Side-chain replacements in a nanobody designed against a four-helix bundle

The starting design was a 112-residue nanobody modelled against the helical surface of a four-helix bundle protein from Persicimonas caeni. All structures and binding effects described here were inferred by computation, not observed experimentally.

Starting nanobody: EVQLVESGGGLVQAGGSLRLSCVASGITLRYSPLAWYRQPPGNERDWVATIVLDLTLYADSVKGRFTVSRDNAKNTLYLQMNSLEPEDTATYYCWDQLKFIWGQGTLVTVSS

Target: MRYKRKYTRPHENWVIWKLAMTLCGLTYRITKQIPRDEMWGLQSQMRRAAVSIPSYIAEGAAKGTSRQLRKFLYDSRASLSELETQLKICDDIGFIHAKDIDSAYRVIDNLSPALQAFITSVEGQIKT

Here is the predicted structure of the unmutated complex.
């Protein structure tokens, strides 16, 4: 039986957090294909970038102002860009099967525009 | 103050359609990241759809059947629900993601 948490944080309902969590889990699964001599190199770097995406969203949500939220959403977007590049490297080198690279890109195709739209929405709230 | 008021729920037969409305006040809808959630009887609220600016995203269970849209002039969010199934029976809520404000809900009942 799983422990049932007393509270869920409001950001856990954000579509960007949900998509980021999905991408993180997928990244851990597909990076198992990376050769063991890259365990402390590319594999570690990719997993760190993947964890950072939802972590920055959560951190920004915990701050008290829209300006702070925007800052952490920018950091999340930067980590997403880093992971996208690392996926391309894995695809070009052949470390990860093409179908698994495609699965990650399908999630990113939803997350990237959603994250940008969320940032733009936060910026609109700051100006008003 | 920000208020969200849902309407348009009701009883409908399976295969039918309904259009839900969520009228917002106290916010500029263009910059409000809004979502539809639903709460089936005896269950937790489930995400249905999100609209942020021109971006729309849907839960897999409703993709192709439901359409979220907005009318900025009327400050209103819509959920068009087609090909309804009994599993769609729930109270539907509109939700402002940034202000953490829920509407009071509108009940949709889909009968066999």
């Amino acid at each position: 039986m799983r422990y049932k948490r007393k509270y869920t944080r409001p950001h856990e309902n954000w579509v960007i957090w949900k998509l980021a969590m999905t991408l993180c889990g997928l990244t851990y699964r597909i990076t198992k294909q990376i050769p063991r001599d890259e365990m402390w190199g590319l594999q570690s770097q990719m997993r760190r970038a993947a964890v950072s995406i939802p972590s920055y969203i959560a951190e920004g949500a915990a701050k008290g102002t829209s300006r702070q939220l925007r800052k952490f959403l920018y950091d999340s977007r930067a980590s997403l860009s880093e992971l996208e590049t690392q996926l391309k490297i894995c695809d070009d080198i052949g470390f990860i099967h093409a179908k698994d690279i495609d699965s990650a890109y399908r999630v990113i195709d939803n997350l990237s525009p959603a994250l940008q739209a969320f940032i733009t929405s936060v910026e609109g709230q700051i100006k008003t | 103050e920000v208020q969200l008021v849902e309407s348009g729920g009701g009883l409908v037969q399976a295969g039918g359609s309904l259009r839900l409305s969520c009228v917002a006040s106290g916010i500029t809808l263009r910059y409000s990241p809004l979502a539809w959630y639903r709460q089936p009887p005896g269950n937790e609220r489930d995400w249905v759809a999100t609209i942020v600016l021109d971006l729309t995203l849907y839960a897999d269970s409703v993709k192709g059947r439901f359409t979220v849209s907005r009318d900025n002039a009327k400050n209103t969010l819509y959920l068009q629900m087609n090909s309804l199934e009994p599993e769609d029976t729930a109270t539907y809520y509109c939700w402002d993601q940034l202000k953490f404000i829920w509407g009071q809900g509108t009940l949709v009942t889909v009968s066999s």

Numbering runs sequentially along each chain, not by an antibody scheme. The nanobody's CDR1 loop lay against target Phe118, Ser121, Gly124 and Gln125, while CDR2 touched target Val15 and the helix from Asn110 to Thr120. CDR3 bridged the target's Pro10–Trp14 and Phe118–Gln125 stretches, and framework residues Tyr37 and Trp47 met target Asn13 and Val15, respectively. Each mutant was built on and compared with the best design so far, called the baseline.

1. This mutant had phenylalanine in place of Leu53, a CDR2 residue resting on target Ala117 and Thr120. It was predicted to bind far more weakly. No reliable pose emerged, so it can only be suggested that a rigid ring fitted this helical surface less well than leucine.

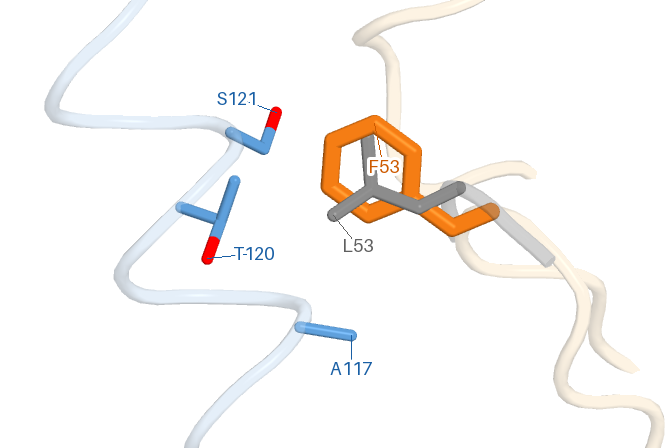
Phenylalanine (orange) in place of Leu53 (gray), with target Ala117, Thr120 and Ser121 (blue). Each close-up shows one of several predicted models, with close polar atoms joined by dashes; the text follows the consensus of the predictions, so the two can differ.

2. In CDR1, phenylalanine was put in place of Pro33, which touched target Phe118. Much weaker binding was predicted, and the complex could not be modelled with confidence. The larger ring may have crowded the helix, or the loop may have needed proline's rigidity.

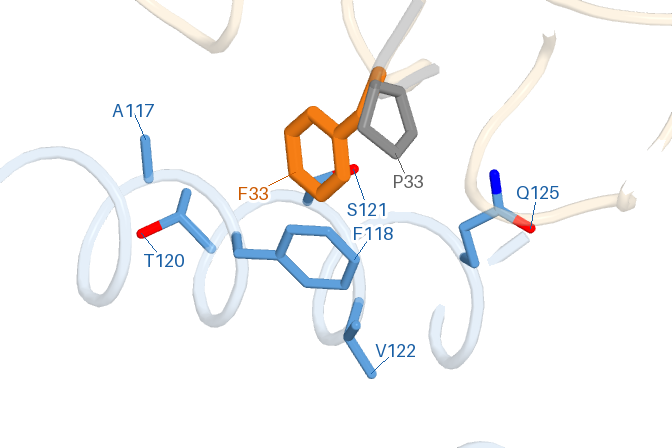
Phenylalanine in place of Pro33, overlaid on the baseline pose near target Phe118 and Ser121.

3. Phenylalanine in place of Leu57 altered a CDR2 contact with target Val15 and Asn110. The mutant was predicted to bind more tightly and became the baseline. The ring kept Val15 and exchanged Asn110 for target Ala114, plausibly a better, nonpolar partner. Elsewhere, binder Pro33 reached target Ser121 and binder Trp95 reached target Pro10, while binder Tyr31 lost its backbone hydrogen bond to Ser121 and binder Leu55 left Ala114.

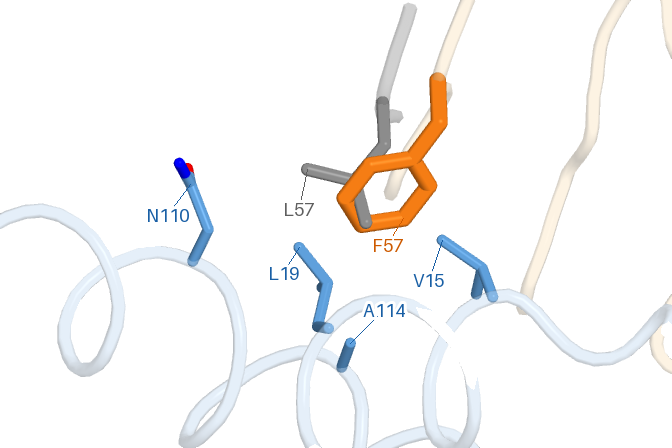
Phenylalanine in place of Leu57, with target Val15, Asn110 and Ala114.

4. Tryptophan was introduced in place of Leu98, which sat in CDR3 among target Trp14, Phe118, Val122 and Gln125. This design was predicted to bind far more weakly. It had no dependable pose, and the indole was probably too bulky for this largely hydrophobic pocket.

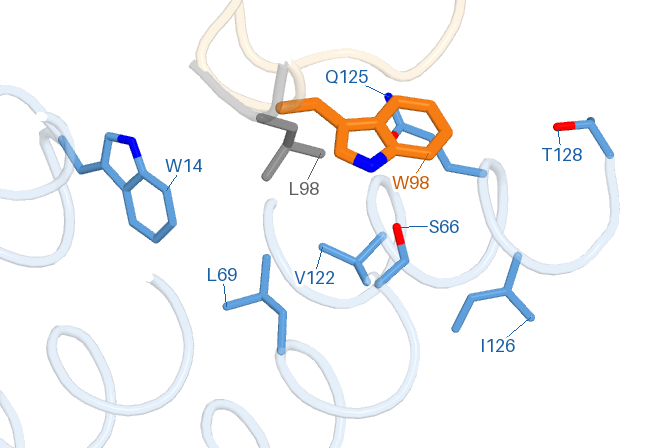
Tryptophan in place of Leu98, overlaid on the baseline pose near target Trp14, Val122 and Gln125.

5. Proline in place of Leu55 changed the CDR2 residue lying against target Pro113. Predicted binding was much weaker. The new side chain touched target Ala117 instead, suggesting that the Pro113 contact mattered, although proline may also have distorted the loop.

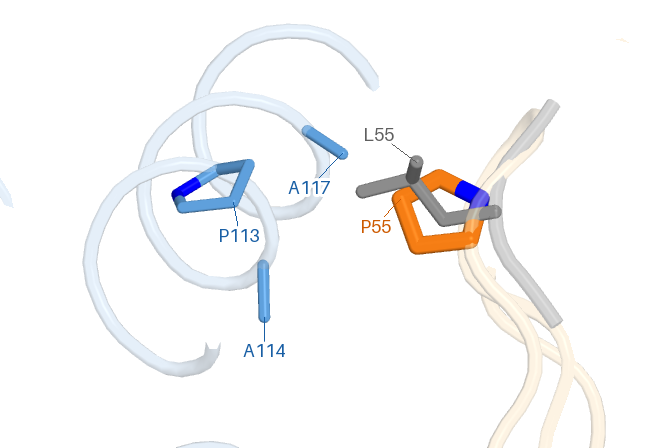
Proline in place of Leu55, with target Pro113, Ala114 and Ala117.

6. This mutant carried tryptophan in place of Phe100, a CDR3 residue touching target Pro10 and Trp14. It was predicted to bind more weakly. The new ring retained only Pro10, and binder Gln97 lost its backbone hydrogen bond to Trp14, so the extra bulk may have displaced the loop.

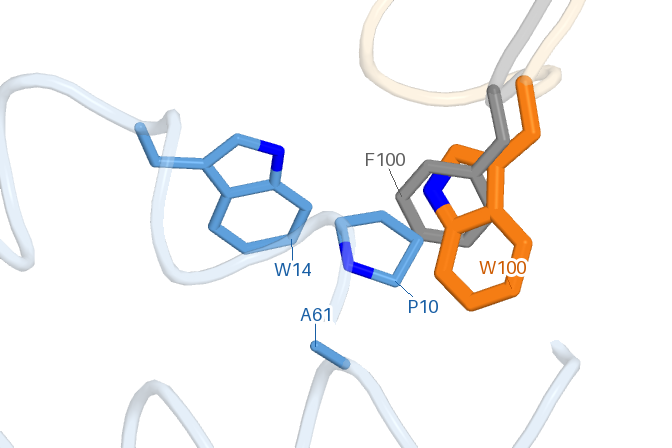
Tryptophan in place of Phe100, with target Pro10, Trp14 and Ala61.

7. Valine in place of Leu98 shortened the side chain that met target Trp14, Phe118, Val122 and Gln125. The prediction was for far weaker binding, with the nanobody's placement uncertain. Valine is also hydrophobic, but it branches nearer the backbone and perhaps could not fill the pocket.

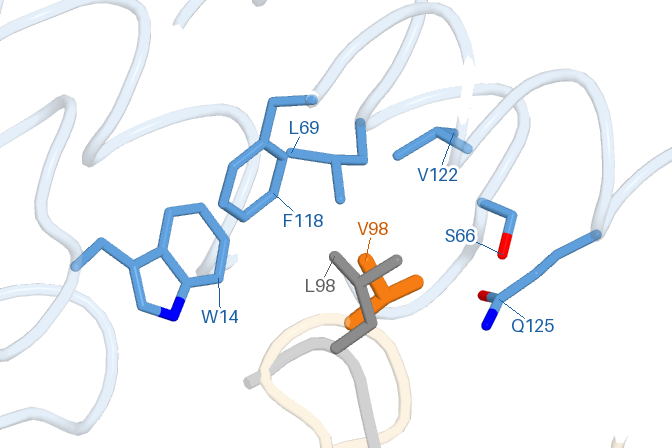
Valine in place of Leu98, with target Trp14, Phe118 and Val122.

8. Tyrosine in place of Leu98 brought a phenol ring to the same pocket beside target Trp14 and Phe118. The mutant was predicted to bind much more weakly. No trustworthy arrangement was found, possibly because a long, flat ring with a polar tip could not reproduce leucine's fit.

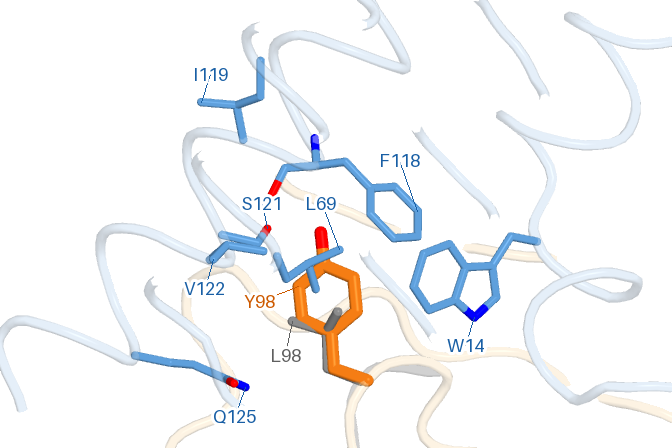
Tyrosine in place of Leu98, overlaid on the baseline pose near target Trp14, Phe118 and Val122.

9. Methionine was put in place of Phe57, whose ring covered target Val15 and Ala114. Weaker binding was predicted. Methionine kept Val15 and reached target Leu19, leaving Ala114 to binder Leu55. A flexible chain probably covered this patch less effectively than a broad ring.

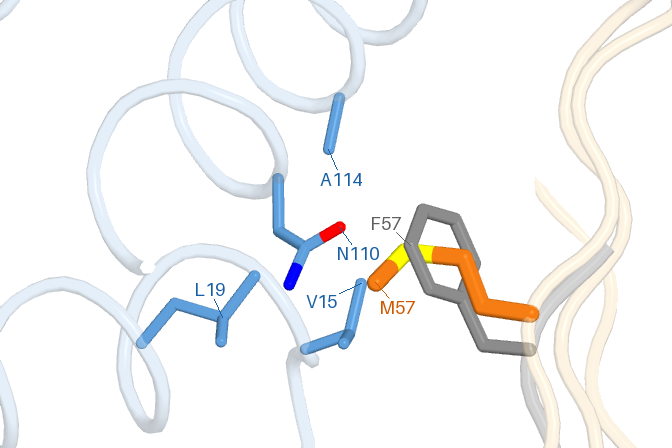
Methionine in place of Phe57, with target Val15, Leu19 and Ala114.

10. Glutamate in place of Leu98 set an acidic residue where leucine had touched target Trp14, Phe118, Val122 and Gln125. This mutant was predicted to bind far more weakly. Its contacts could not be assigned reliably, but burying a charge among nonpolar groups would likely have been costly.

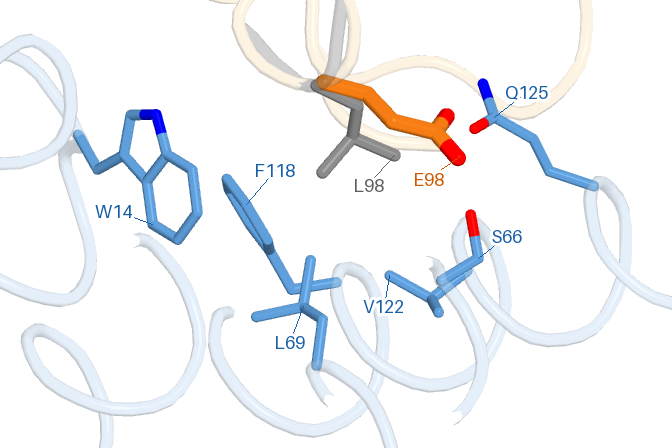
Glutamate in place of Leu98, overlaid on the baseline pose near target Trp14, Phe118 and Val122.

11. CDR1 received tyrosine in place of Ser32, which hydrogen-bonded to target Gln125. Binding was predicted to be much weaker, and no convincing pose was obtained. Tyrosine holds its hydroxyl much farther from the backbone, so it may have both missed Gln125 and crowded the helix.

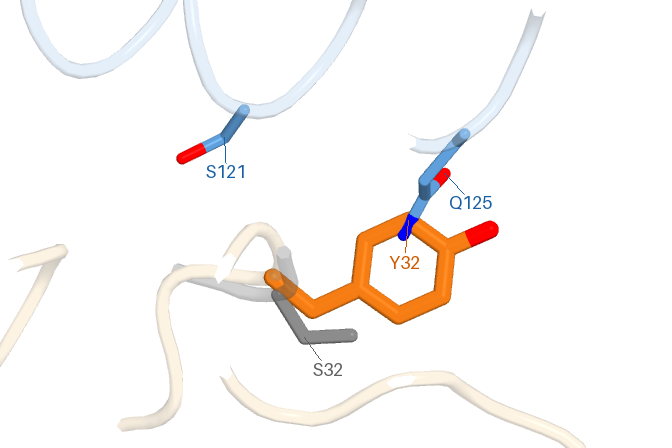
Tyrosine in place of Ser32, overlaid on the baseline pose near target Ser121 and Gln125.

12. Isoleucine in place of Val52 enlarged a CDR2 side chain lying on target Ala117 and Phe118. The mutant was predicted to bind far more tightly and became the baseline, retaining Phe57. Isoleucine kept the same partners, and framework Trp47 regained a contact with target Val15. The added carbon probably filled spare hydrophobic space, though the contacts alone did not explain so large a gain.

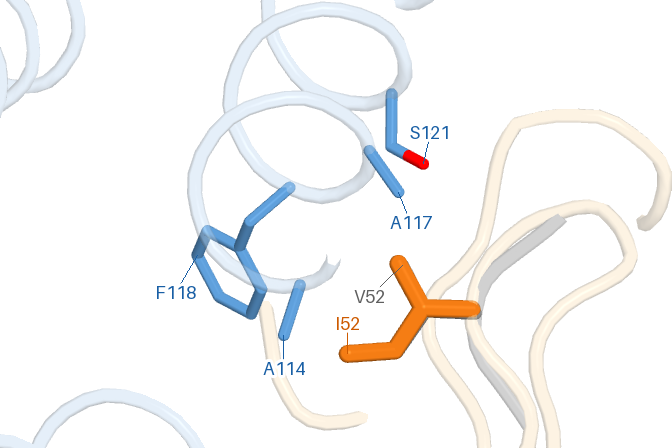
Isoleucine in place of Val52, with target Ala114, Ala117 and Phe118.

13. Aspartate was introduced in place of Gln97, a CDR3 residue that touched target Trp14 and formed a backbone hydrogen bond with it. Tighter binding was predicted, and Asp97 joined the baseline. It preserved those interactions and added target Phe118. Binder Trp47 and Trp102 reached target Lys18 and Asn13, respectively, although binder Trp95 left Trp14 and binder Tyr31 lost its backbone hydrogen bond to target Gln125. The shorter side chain may have let the nanobody settle closer.

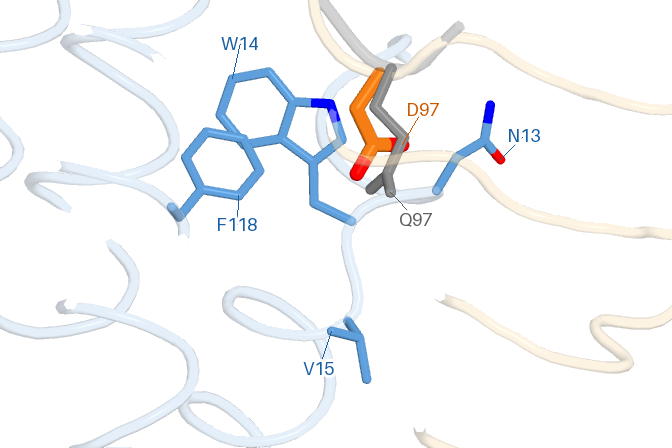
Aspartate in place of Gln97, with target Asn13, Trp14 and Phe118.

14. This mutant had phenylalanine in place of Leu55, which still rested on target Pro113. It was predicted to bind more weakly. Like proline at this position, the ring traded Pro113 for target Ala117, supporting the inference that leucine's contact was the more useful one.

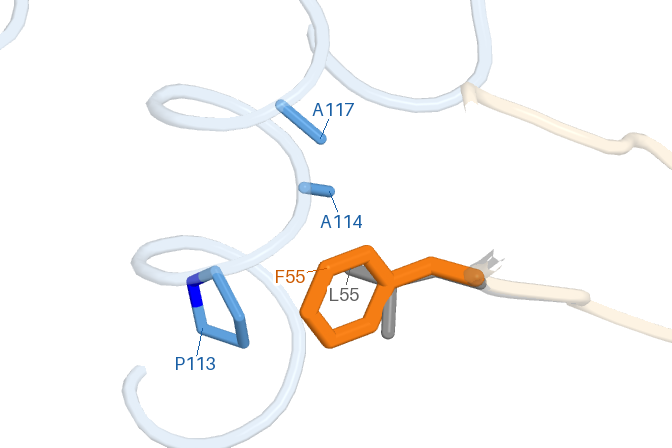
Phenylalanine in place of Leu55, with target Pro113, Ala114 and Ala117.

15. Aspartate in place of Phe100 exchanged the ring beside target Pro10 and Trp14 for a carboxylate. Far weaker binding was predicted. Aspartate touched only Pro10, binder Asp97 lost target Phe118, and binder Trp102 lost target Asn13, although binder Trp95 and Leu98 picked up Trp14. A charge beside this nonpolar patch, and near Asp97, may have unsettled CDR3.

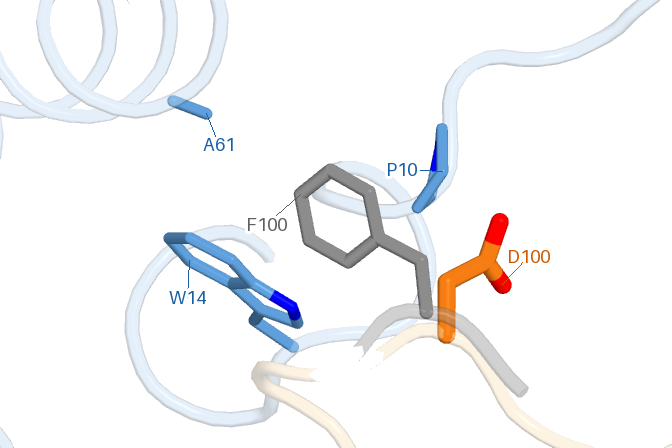
Aspartate in place of Phe100, with target Pro10, Trp14 and Ala61.

16. Valine was put in place of Pro33, which now touched target Phe118 and Ser121. The design was predicted to bind more weakly. Valine kept only Phe118, binder Ser32 lost its hydrogen bond to target Gln125 as binder Tyr31 regained one, and binder Trp47 left target Lys18. Proline's compact ring probably helped hold CDR1 in shape.

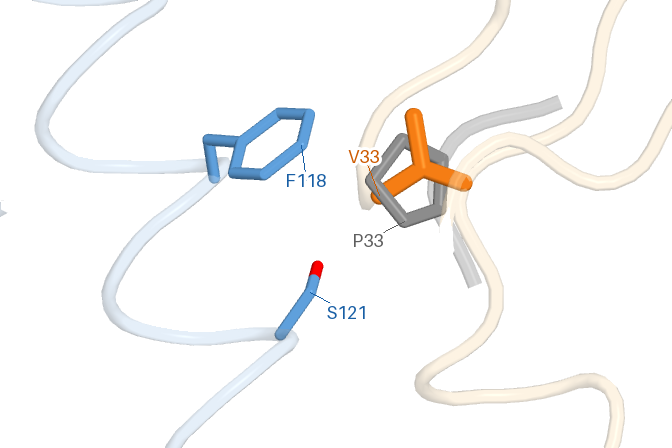
Valine in place of Pro33, with target Phe118 and Ser121.

17. Glycine in place of Phe100 removed the side chain that met target Pro10 and Trp14. The mutant was predicted to bind about as tightly as the baseline, which was retained. Glycine made no lasting target contact, suggesting that the ring contributed little and that tryptophan and aspartate had introduced penalties of their own.

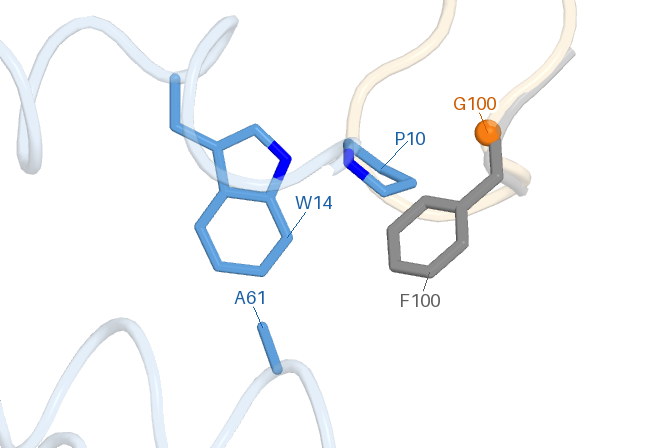
Glycine in place of Phe100, with target Pro10, Trp14 and Ala61.

18. Tyrosine in place of Phe100 added a hydroxyl to the ring against target Pro10 and Trp14. Predicted binding was essentially unchanged, and the baseline stood. Tyrosine kept the same partners, with its hydroxyl presumably facing solvent.

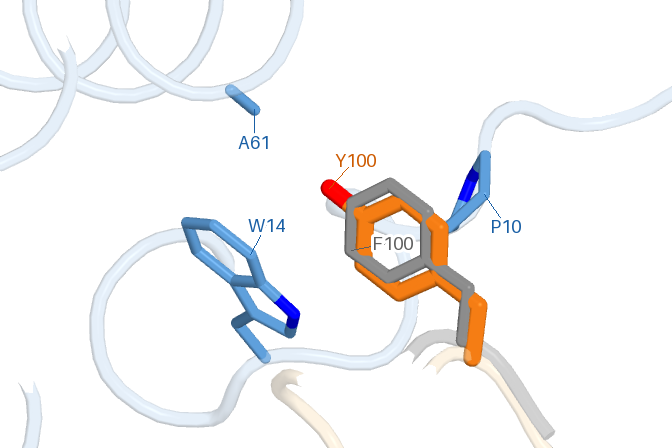
Tyrosine in place of Phe100, with target Pro10, Trp14 and Ala61.

The best design combined isoleucine in place of Val52, phenylalanine in place of Leu57 and aspartate in place of Gln97. Its interface was modelled with confidence, and it was predicted to bind far more tightly than the starting nanobody.

Final nanobody: EVQLVESGGGLVQAGGSLRLSCVASGITLRYSPLAWYRQPPGNERDWVATIILDLTFYADSVKGRFTVSRDNAKNTLYLQMNSLEPEDTATYYCWDDLKFIWGQGTLVTVSS

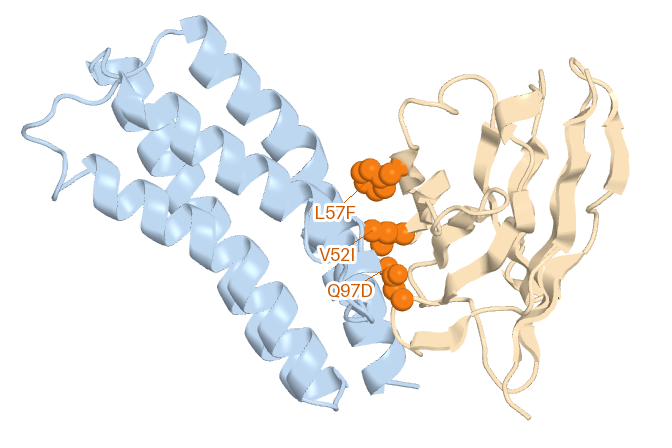
The final complex, with the target pale blue, the nanobody pale orange and the replaced side chains as orange spheres.

Overall, the predictions favored closely fitted hydrophobic side chains along the target's Pro113–Gln125 helix and around its Trp14 and Val15. In CDR2, this meant isoleucine at 52 against target Ala117 and Phe118, phenylalanine at 57 across target Val15 and Ala114, and leucines at 53 and 55. In CDR3, leucine at 98 outperformed every larger, smaller or charged alternative tried, and aspartate was preferred to glutamine at 97, keeping the backbone hydrogen bond to target Trp14. CDR1 fared best with a small serine at 32 bonding to target Gln125 and proline at 33 against target Phe118. The predictions argued against aromatic rings at binder positions 32, 33, 53, 55 and 98, and against proline at 55. Position 100 accepted phenylalanine, tyrosine or glycine, but tryptophan and especially aspartate were disfavored there.